# Redesigning a nanobody against secondary thiamine-phosphate synthase enzyme

## The chemical problem

The target was a secondary thiamine-phosphate synthase enzyme, possibly one domain of it. The binder was a nanobody, a single antibody domain that reaches its target mostly through three loops, CDR1 to CDR3. Every complex here was modelled, and every effect on binding was computed from those models; none has been tested at the bench.

Target sequence: MIRHLEFKSRTRTDMIDITSAVQEQVRSAAVRNGVCHLFVLHTTAGITINEGADPAVQRDMVNFLDRLVPIDPYFTHAEGNSDAHIKSTLTGTSLTVFIVEGKLLLGSWQSIYLCEFDGPRHRRVAVKVVPDP

Starting binder sequence: QVQLVESGGGLVQPGGSLRLSCAASGFISSFNFMGWYRQAPGKQRELVARFGNDVYWEYADSVKGRFTISGDNAKNTVYLQMNSLKPEDTAVYYCNAIKLRGPKSPEAYDYWGQGTQVTVSS

Co-folded model of the target and the binder:
Amino acid sequence: MIRHLEFKSRTRTDMIDITSAVQEQVRSAAVRNGVCHLFVLHTTAGITINEGADPAVQRDMVNFLDRLVPIDPYFTHAEGNSDAHIKSTLTGTSLTVFIVEGKLLLGSWQSIYLCEFDGPRHRRVAVKVVPDP
Amino acid sequence: QVQLVESGGGLVQPGGSLRLSCAASGFISSFNFMGWYRQAPGKQRELVARFGNDVYWEYADSVKGRFTISGDNAKNTVYLQMNSLKPEDTAVYYCNAIKLRGPKSPEAYDYWGQGTQVTVSS
């Protein structure tokens, strides 16, 4: 079963902690052991796992990505958001997280982030929870 | 200790609208997710809509575009606006709240209201 989750980003570049929503999908599916697949249904957003404890990490990532991929006058895309497309490609749009005893297998510092690069927008994440045979 | 009380159900003609309310005995912002489930006679209870912290929304495919979930933190109330109602929407509608035992915990507390009947017939 594939579930579609919707999230609202707040700013042009935003990192939204979606860990609890994903864990709830695992709980609702009643899967004890298996895998959880996550897929971002957009070309200007991405998904990653990074530190959830210190917000300075997210701030530094957002600020550095904006310096790494600035708006470039040589971009030719009509919407003017090629920087967001590149950031999405660099970040990636899918994750797989293992499920062990009903819990997403994440380290103590790890959280799942939906990364917005062209917000504020509503963004969809597909979640597929697959039990072990 | 947590109590959820639904109201706003009733009889309505096809194409009509209803607004369900769920009053919580505590702050609705203290829950990770709040929403509505429904159960028709002889069927399993199914998710209709839920949301979390003005950042997250989920709707059943059968109601998307017709139903809207919202919350009012000041009134500790969750609403389900149901438009373009159809006979297949006939069911008992239950308010639900979920409080996770931690942000990554597989365990949660589920709270349920007693339900409110919605009947769509001519």

Residues are numbered sequentially along each chain, so the binder's numbers are not a standard antibody scheme.

The site posed a mixed problem. A target helix offered small residues (S20, A21) beside charged ones (E24, R27). A neighboring strand alternated greasy and charged side chains (L5, E6, F7, K8), and a loop from G102 to W109 exposed much of its backbone. A binder had to cover the greasy patches, satisfy the polar groups and avoid setting like charges together. In the starting model, CDR1 and CDR2 met the helix and strand, while CDR3 reached the loop.

## I98R

This edit put a long, positively charged arginine in place of a greasy CDR3 isoleucine. With I98R engineered in, the target was predicted to find the binder a much looser partner than the best design so far, which was still the starting design and stayed so. I98 had only grazed target E24 and R27. The mutant gave no reliable placement for R98, so its contacts could not be read. Repulsion from target R27 may have contributed, although E24 lay close enough to offer attraction.

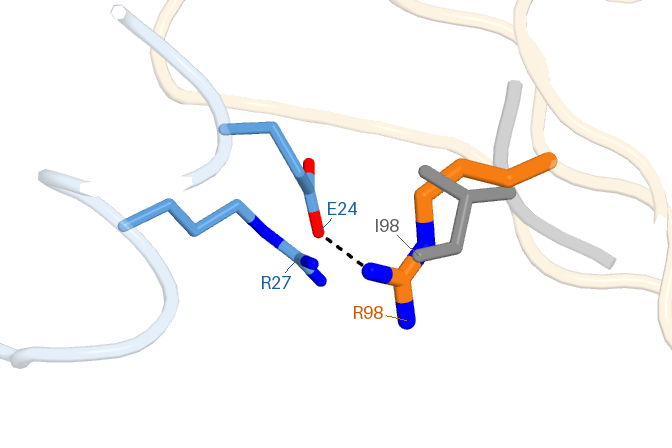
Close-up of I98R, with the old side chain in gray, the new one in orange and target residues E24 and R27 in blue. The close-ups each come from a single predicted structure, whose polar contacts are dashed; the text follows the consensus of the predictions, so the two can differ.

## K104N

Here a long, charged CDR3 lysine became a shorter, neutral asparagine. The K104N mutant was predicted to bind less strongly than the best design so far, and the edit was dropped. The K104 side chain had hydrogen-bonded to the backbone of target G107, S108 and Q110. N104 instead rested against target K103 and hydrogen-bonded to the backbone of L104. Its shorter reach probably cost it the original set of bonds. Binder E58 also lost its salt bridge with target R3.

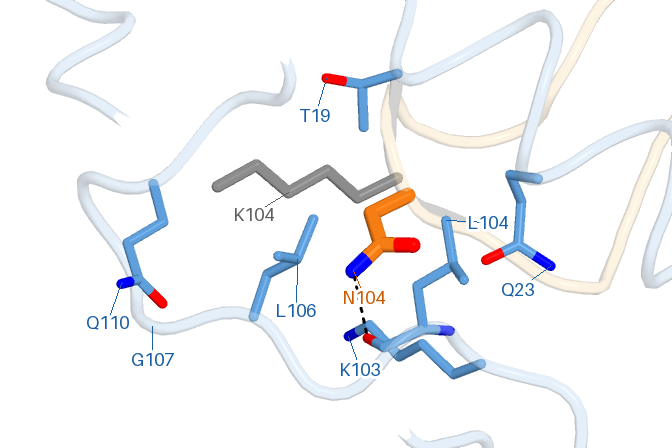
Close-up of K104N with target residues T19, Q23, K103, L104, L106, G107 and Q110.

## P106E

This edit exchanged a compact CDR3 proline for a negatively charged glutamate. The complex with the P106E mutant was predicted to be weaker than that of the best design so far, which remained in place. P106 had lain against target G102 and K103; E106 kept only K103. Opposite charges might have been expected to help there, but no salt bridge appeared. Binder S105 gained contact with target S20, evidently too little to compensate in the prediction.

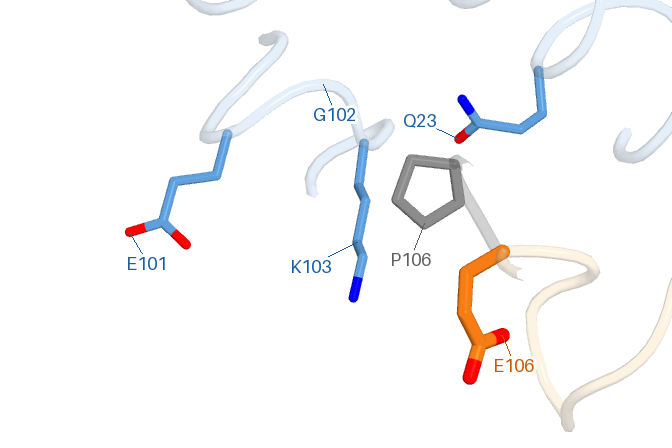
Close-up of P106E with target residues Q23, E101, G102 and K103.

## F33L/P106F

Two edits came together: the CDR1 phenylalanine became a smaller, non-aromatic leucine, and the CDR3 proline became a bulky phenylalanine. With both present, the binder's hold on the target was predicted to loosen greatly, so neither was kept. F33 had covered target S20, A21 and E24, and P106 had touched G102 and K103. Neither replacement settled into a trustworthy position. The model could not say which edit did the harm.

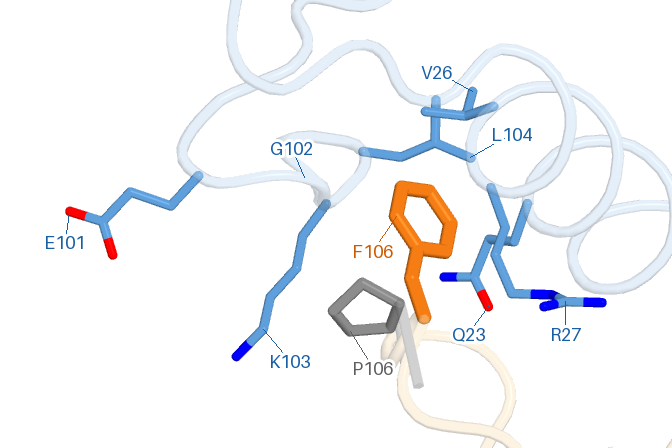
Close-up of P106F, from the F33L/P106F mutant, with target residues Q23, V26, R27, E101, G102, K103 and L104.

## Y56F

This edit removed only the hydroxyl group of a CDR2 tyrosine. With Y56F in place, the target was predicted to find the binder a tighter partner, and the mutant became the best design so far. Y56 had packed against target L5, F7 and A21 and hydrogen-bonded to Q25. F56 gave up that bond but kept all the packing. Nearby, binder R50 gained a hydrogen bond to target S28, and W57 gained contact with H122. A purely greasy ring may simply have suited these largely greasy neighbors better.

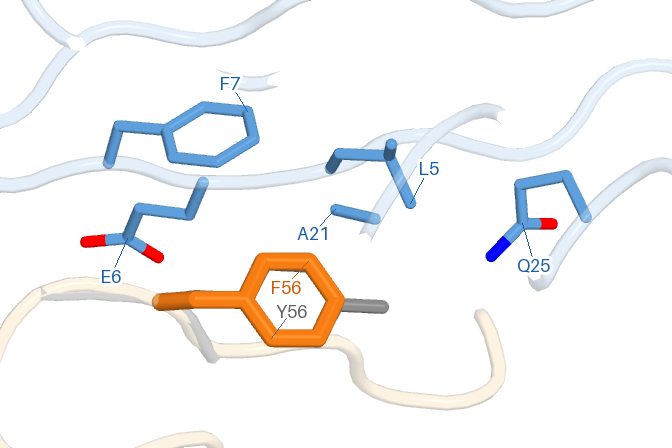
Close-up of Y56F with target residues L5, E6, F7, A21 and Q25.

## R50L/A108N

This mutant replaced a charged CDR2 arginine with greasy leucine and a small CDR3 alanine with polar asparagine. It was predicted to bind far less strongly than the best design so far, and both edits were discarded. R50 had formed a salt bridge with target E24 and a hydrogen bond to S28; A108 had rested on R27. Neither new side chain was placed dependably. Leucine cannot form a salt bridge, a plausible part of the loss, but the two edits were never separated.

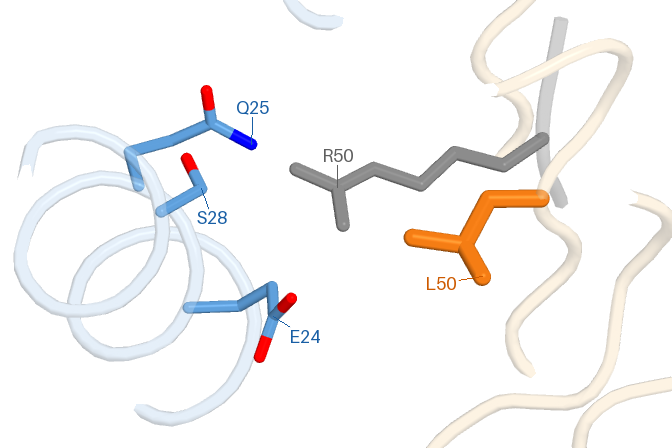
Close-up of R50L, from the R50L/A108N mutant, with target residues E24, Q25 and S28.

## F56W

The phenylalanine gained at position 56 was now enlarged to tryptophan. The complex with the F56W mutant was predicted to be much weaker than that of the best design so far, so F56 stayed. W56 touched the same target residues as before: L5, F7 and A21. The differences lay around it. Binder R50 came near the like charges of target R3 and R27, and W57 lost H122. The larger ring may have crowded its neighbors out of place.

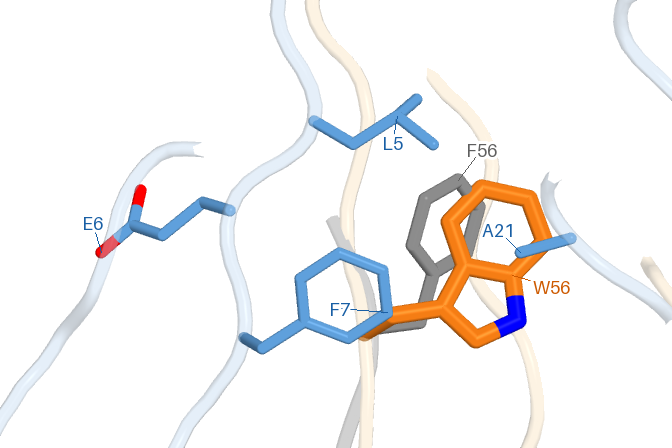
Close-up of F56W with target residues L5, E6, F7 and A21.

## E58Q

This CDR2 edit swapped a negatively charged glutamate for its neutral, similarly sized counterpart, glutamine. Provided E58Q was present, the binder's hold on the target was predicted to tighten, and the mutant became the best design so far. E58 had made a salt bridge with target R3, packed on L5 and hydrogen-bonded to Q25. Q58 lost the salt bridge but kept the other two contacts. The contacts alone do not explain the gain; perhaps the charge had cost more to bury than the salt bridge repaid.

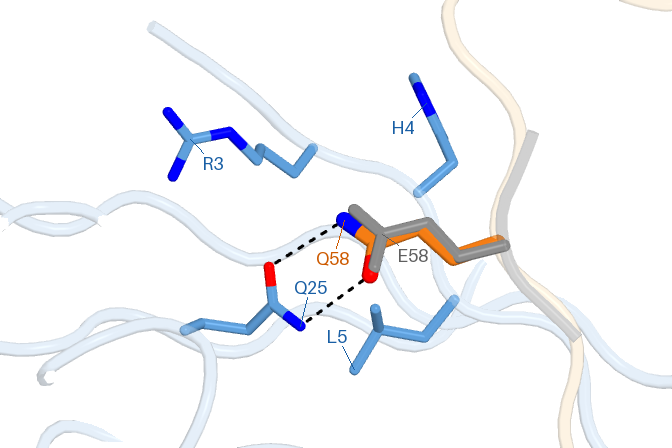
Close-up of E58Q with target residues R3, H4, L5 and Q25.

## F33W

Here the CDR1 phenylalanine became a larger aromatic, tryptophan. With F33W engineered in, the target was predicted to find the binder a looser partner, and F33 was retained. W33 still covered target S20, A21 and E24. Elsewhere, binder K64 gained a salt bridge with target E6, and the backbone of P103 gained a hydrogen bond to S20. Against that, L100 lost S20 and K104 lost T19. The extra bulk may have disturbed CDR3 more than it helped locally.

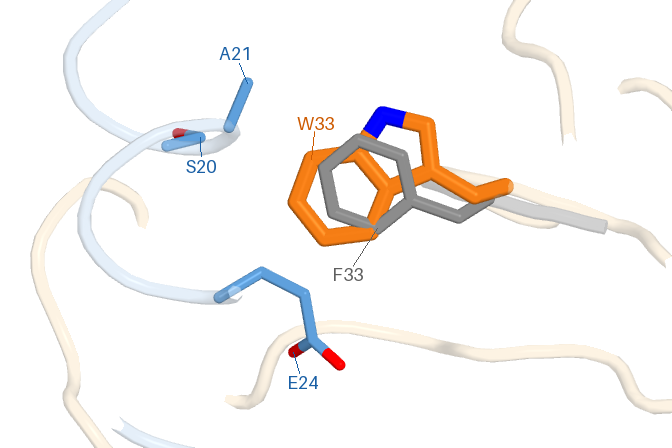
Close-up of F33W with target residues S20, A21 and E24.

## K104V

This edit replaced the CDR3 lysine with a short, greasy valine. The K104V mutant was predicted to bind less strongly than the best design so far, and K104 was kept. The lysine had packed on target T19 and hydrogen-bonded to the backbone of G107, S108 and Q110. V104 held no lasting contact with the target. Valine's side chain cannot form hydrogen bonds, which probably accounts for at least part of the loss.

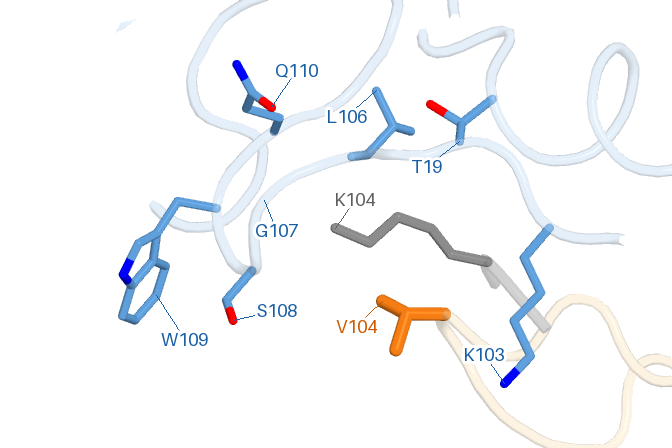
Close-up of K104V with target residues T19, K103, L106, G107, S108, W109 and Q110.

## F56K/W57H

Two adjacent CDR2 aromatics changed together, phenylalanine to charged lysine and tryptophan to smaller histidine. The complex with this mutant was predicted to be far weaker than that of the best design so far, which stood unchanged. F56 had packed on target L5, F7 and A21. W57 had packed on E6, K8 and H122 while its backbone paired with that of E6. The mutant's pose was too uncertain to assign contacts. A charge at 56 would sit poorly among greasy residues, but the blame could not be divided.

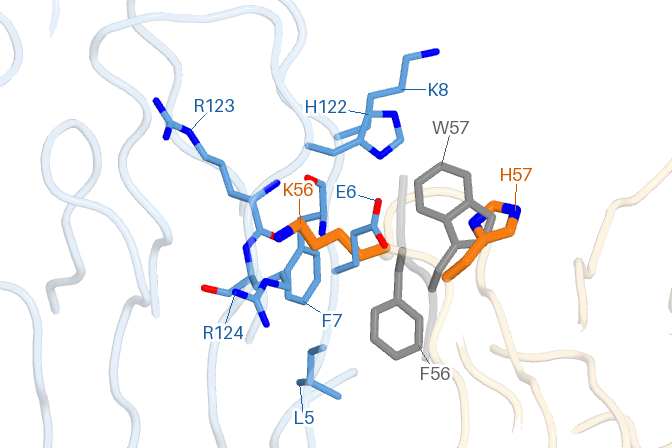
Close-up of F56K/W57H, laid onto the earlier design's pose, with target residues L5, E6, F7, K8, H122, R123 and R124.

## F33V

This edit cut the CDR1 phenylalanine down to a small, non-aromatic valine. With F33V present, the binder's hold on the target was predicted to loosen greatly, and the edit was rejected. F33's contacts with target S20, A21 and E24 were not replaced by any steady contact from V33. In CDR2, V55 lost its backbone pairing with K8, W57 left H122, and R50 came near the like charge of R27. V55 and W57 both gained packing on F7. Valine was probably too small to fill the space.

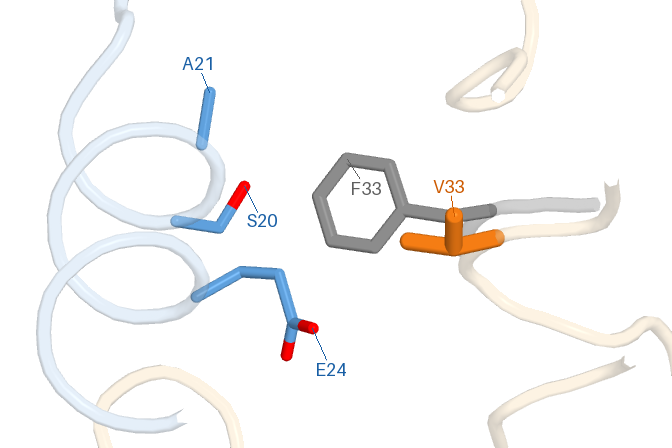
Close-up of F33V with target residues S20, A21 and E24.

## V55I/L100M

Two greasy residues changed together: the CDR2 valine became the slightly larger isoleucine, and the CDR3 leucine became the more flexible methionine. With both in place, the target was predicted to find the binder a tighter partner, and the mutant became the best design so far. I55 preserved the backbone pairing with target K8. M100 kept L100's contact with S20 and added Q23. That extra contact may have helped, but the gain belongs to the pair, since neither edit was tried alone.

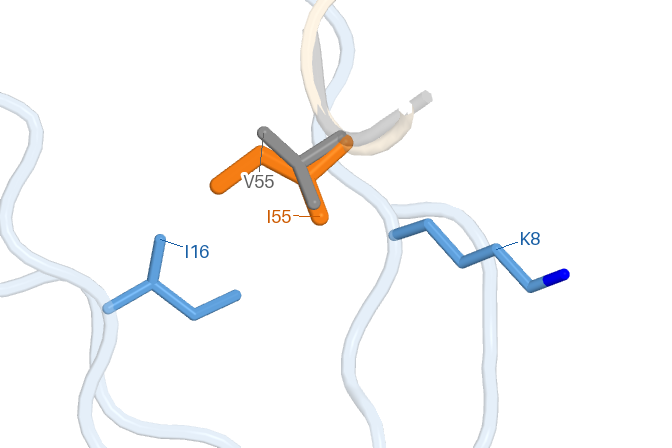
Close-up of V55I, from the V55I/L100M mutant, with target residues K8 and I16.

## F33A/R50P

This mutant trimmed the CDR1 phenylalanine to alanine and replaced the CDR2 arginine with uncharged proline. It was predicted to bind far less strongly than the best design so far, so both original residues stayed. F33 had covered target S20, A21 and E24; R50 had bridged to E24 and hydrogen-bonded to S28. No dependable pose emerged. The edits removed an aromatic surface and a charge at once, and their separate costs remained unknown.

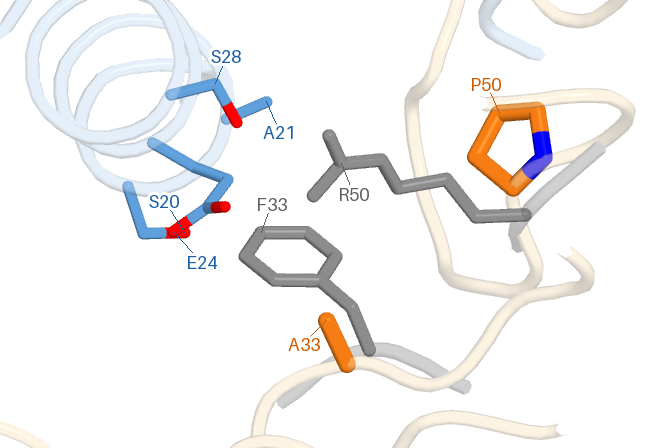
Close-up of F33A/R50P, laid onto the earlier design's pose, with target residues S20, A21, E24 and S28.

## F33W/W57N

The tryptophan at position 33 returned, now joined by an edit of the CDR2 tryptophan to small, polar asparagine. The complex with this mutant was predicted to be much weaker than that of the best design so far, and neither edit was adopted. F33 had its usual helix contacts, while W57 had packed on target K8 and H122 and paired through its backbone with E6. Neither replacement was placed reliably. F33W alone had been predicted to weaken an earlier design less severely, so W57N may have added harm, though it was not isolated.

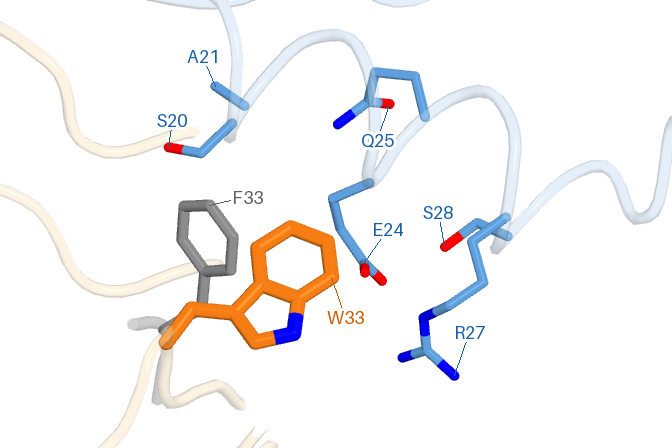
Close-up of F33W, from the F33W/W57N mutant, laid onto the earlier design's pose, with target residues S20, A21, E24, Q25, R27 and S28.

## W57G

This edit removed the whole side chain of the CDR2 tryptophan. Provided W57G was present, the binder's hold on the target was predicted to loosen, and W57 was kept. G57 preserved the backbone pairing with target E6 but lost the packing on K8 and H122. The missing aromatic surface is the likeliest reason for the decline.

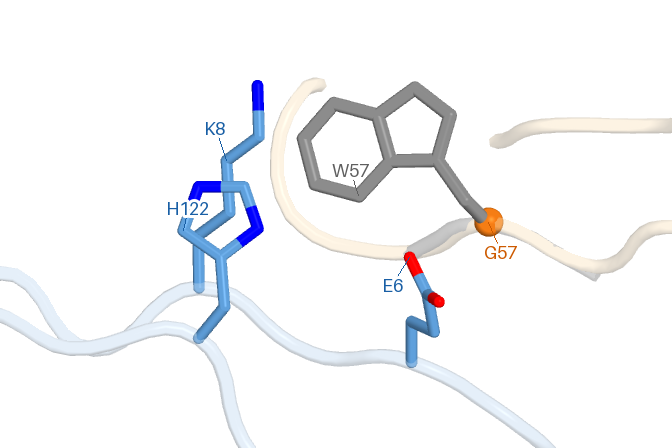
Close-up of W57G with target residues E6, K8 and H122.

## The best design overall

The best design carried V55I, Y56F, E58Q and L100M, and was predicted to bind far more tightly than the starting nanobody. Its modelled interface was confident.

Final binder sequence: QVQLVESGGGLVQPGGSLRLSCAASGFISSFNFMGWYRQAPGKQRELVARFGNDIFWQYADSVKGRFTISGDNAKNTVYLQMNSLKPEDTAVYYCNAIKMRGPKSPEAYDYWGQGTQVTVSS

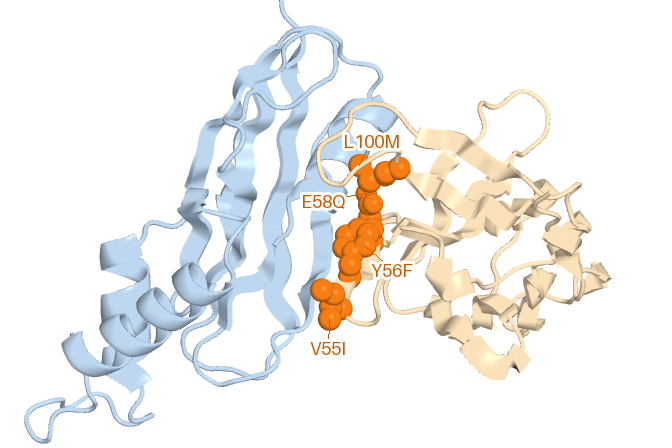
The whole final complex, with the target in pale blue, the binder in pale orange and the side chains that differ from the start as orange spheres.

## What this target wants from a binder

The predictions favored a phenylalanine at position 33, against target S20, A21 and E24. Tryptophan alone was predicted to be worse and valine far worse; leucine and alanine failed only in company. Position 56 also favored phenylalanine, over both tyrosine and tryptophan, against L5, F7 and A21. At 57, the aromatic side chain appeared to matter beyond its backbone pairing.

Polar groups had to match their surroundings. At 104, lysine suited the exposed loop backbone better than asparagine or valine. At 58, neutral glutamine was favored over glutamate. Arginine at 50 looked valuable for its salt bridge with E24 and hydrogen bond to S28, but it was replaced only alongside other edits. D110 bridged to target R27 and was never varied.

At 55 and 100, isoleucine and methionine were favored as a pair. Proline at 106 was preferred to glutamate, while phenylalanine there was tried only with F33L. Alanine at 108 was likewise never tested by itself.

The predictions advised against arginine at 98, lost aromatic surface at 33 or 57, and extra bulk at 33 or 56. Keeping the same contacts was no guarantee: F56W did so and was still predicted to bind far more weakly.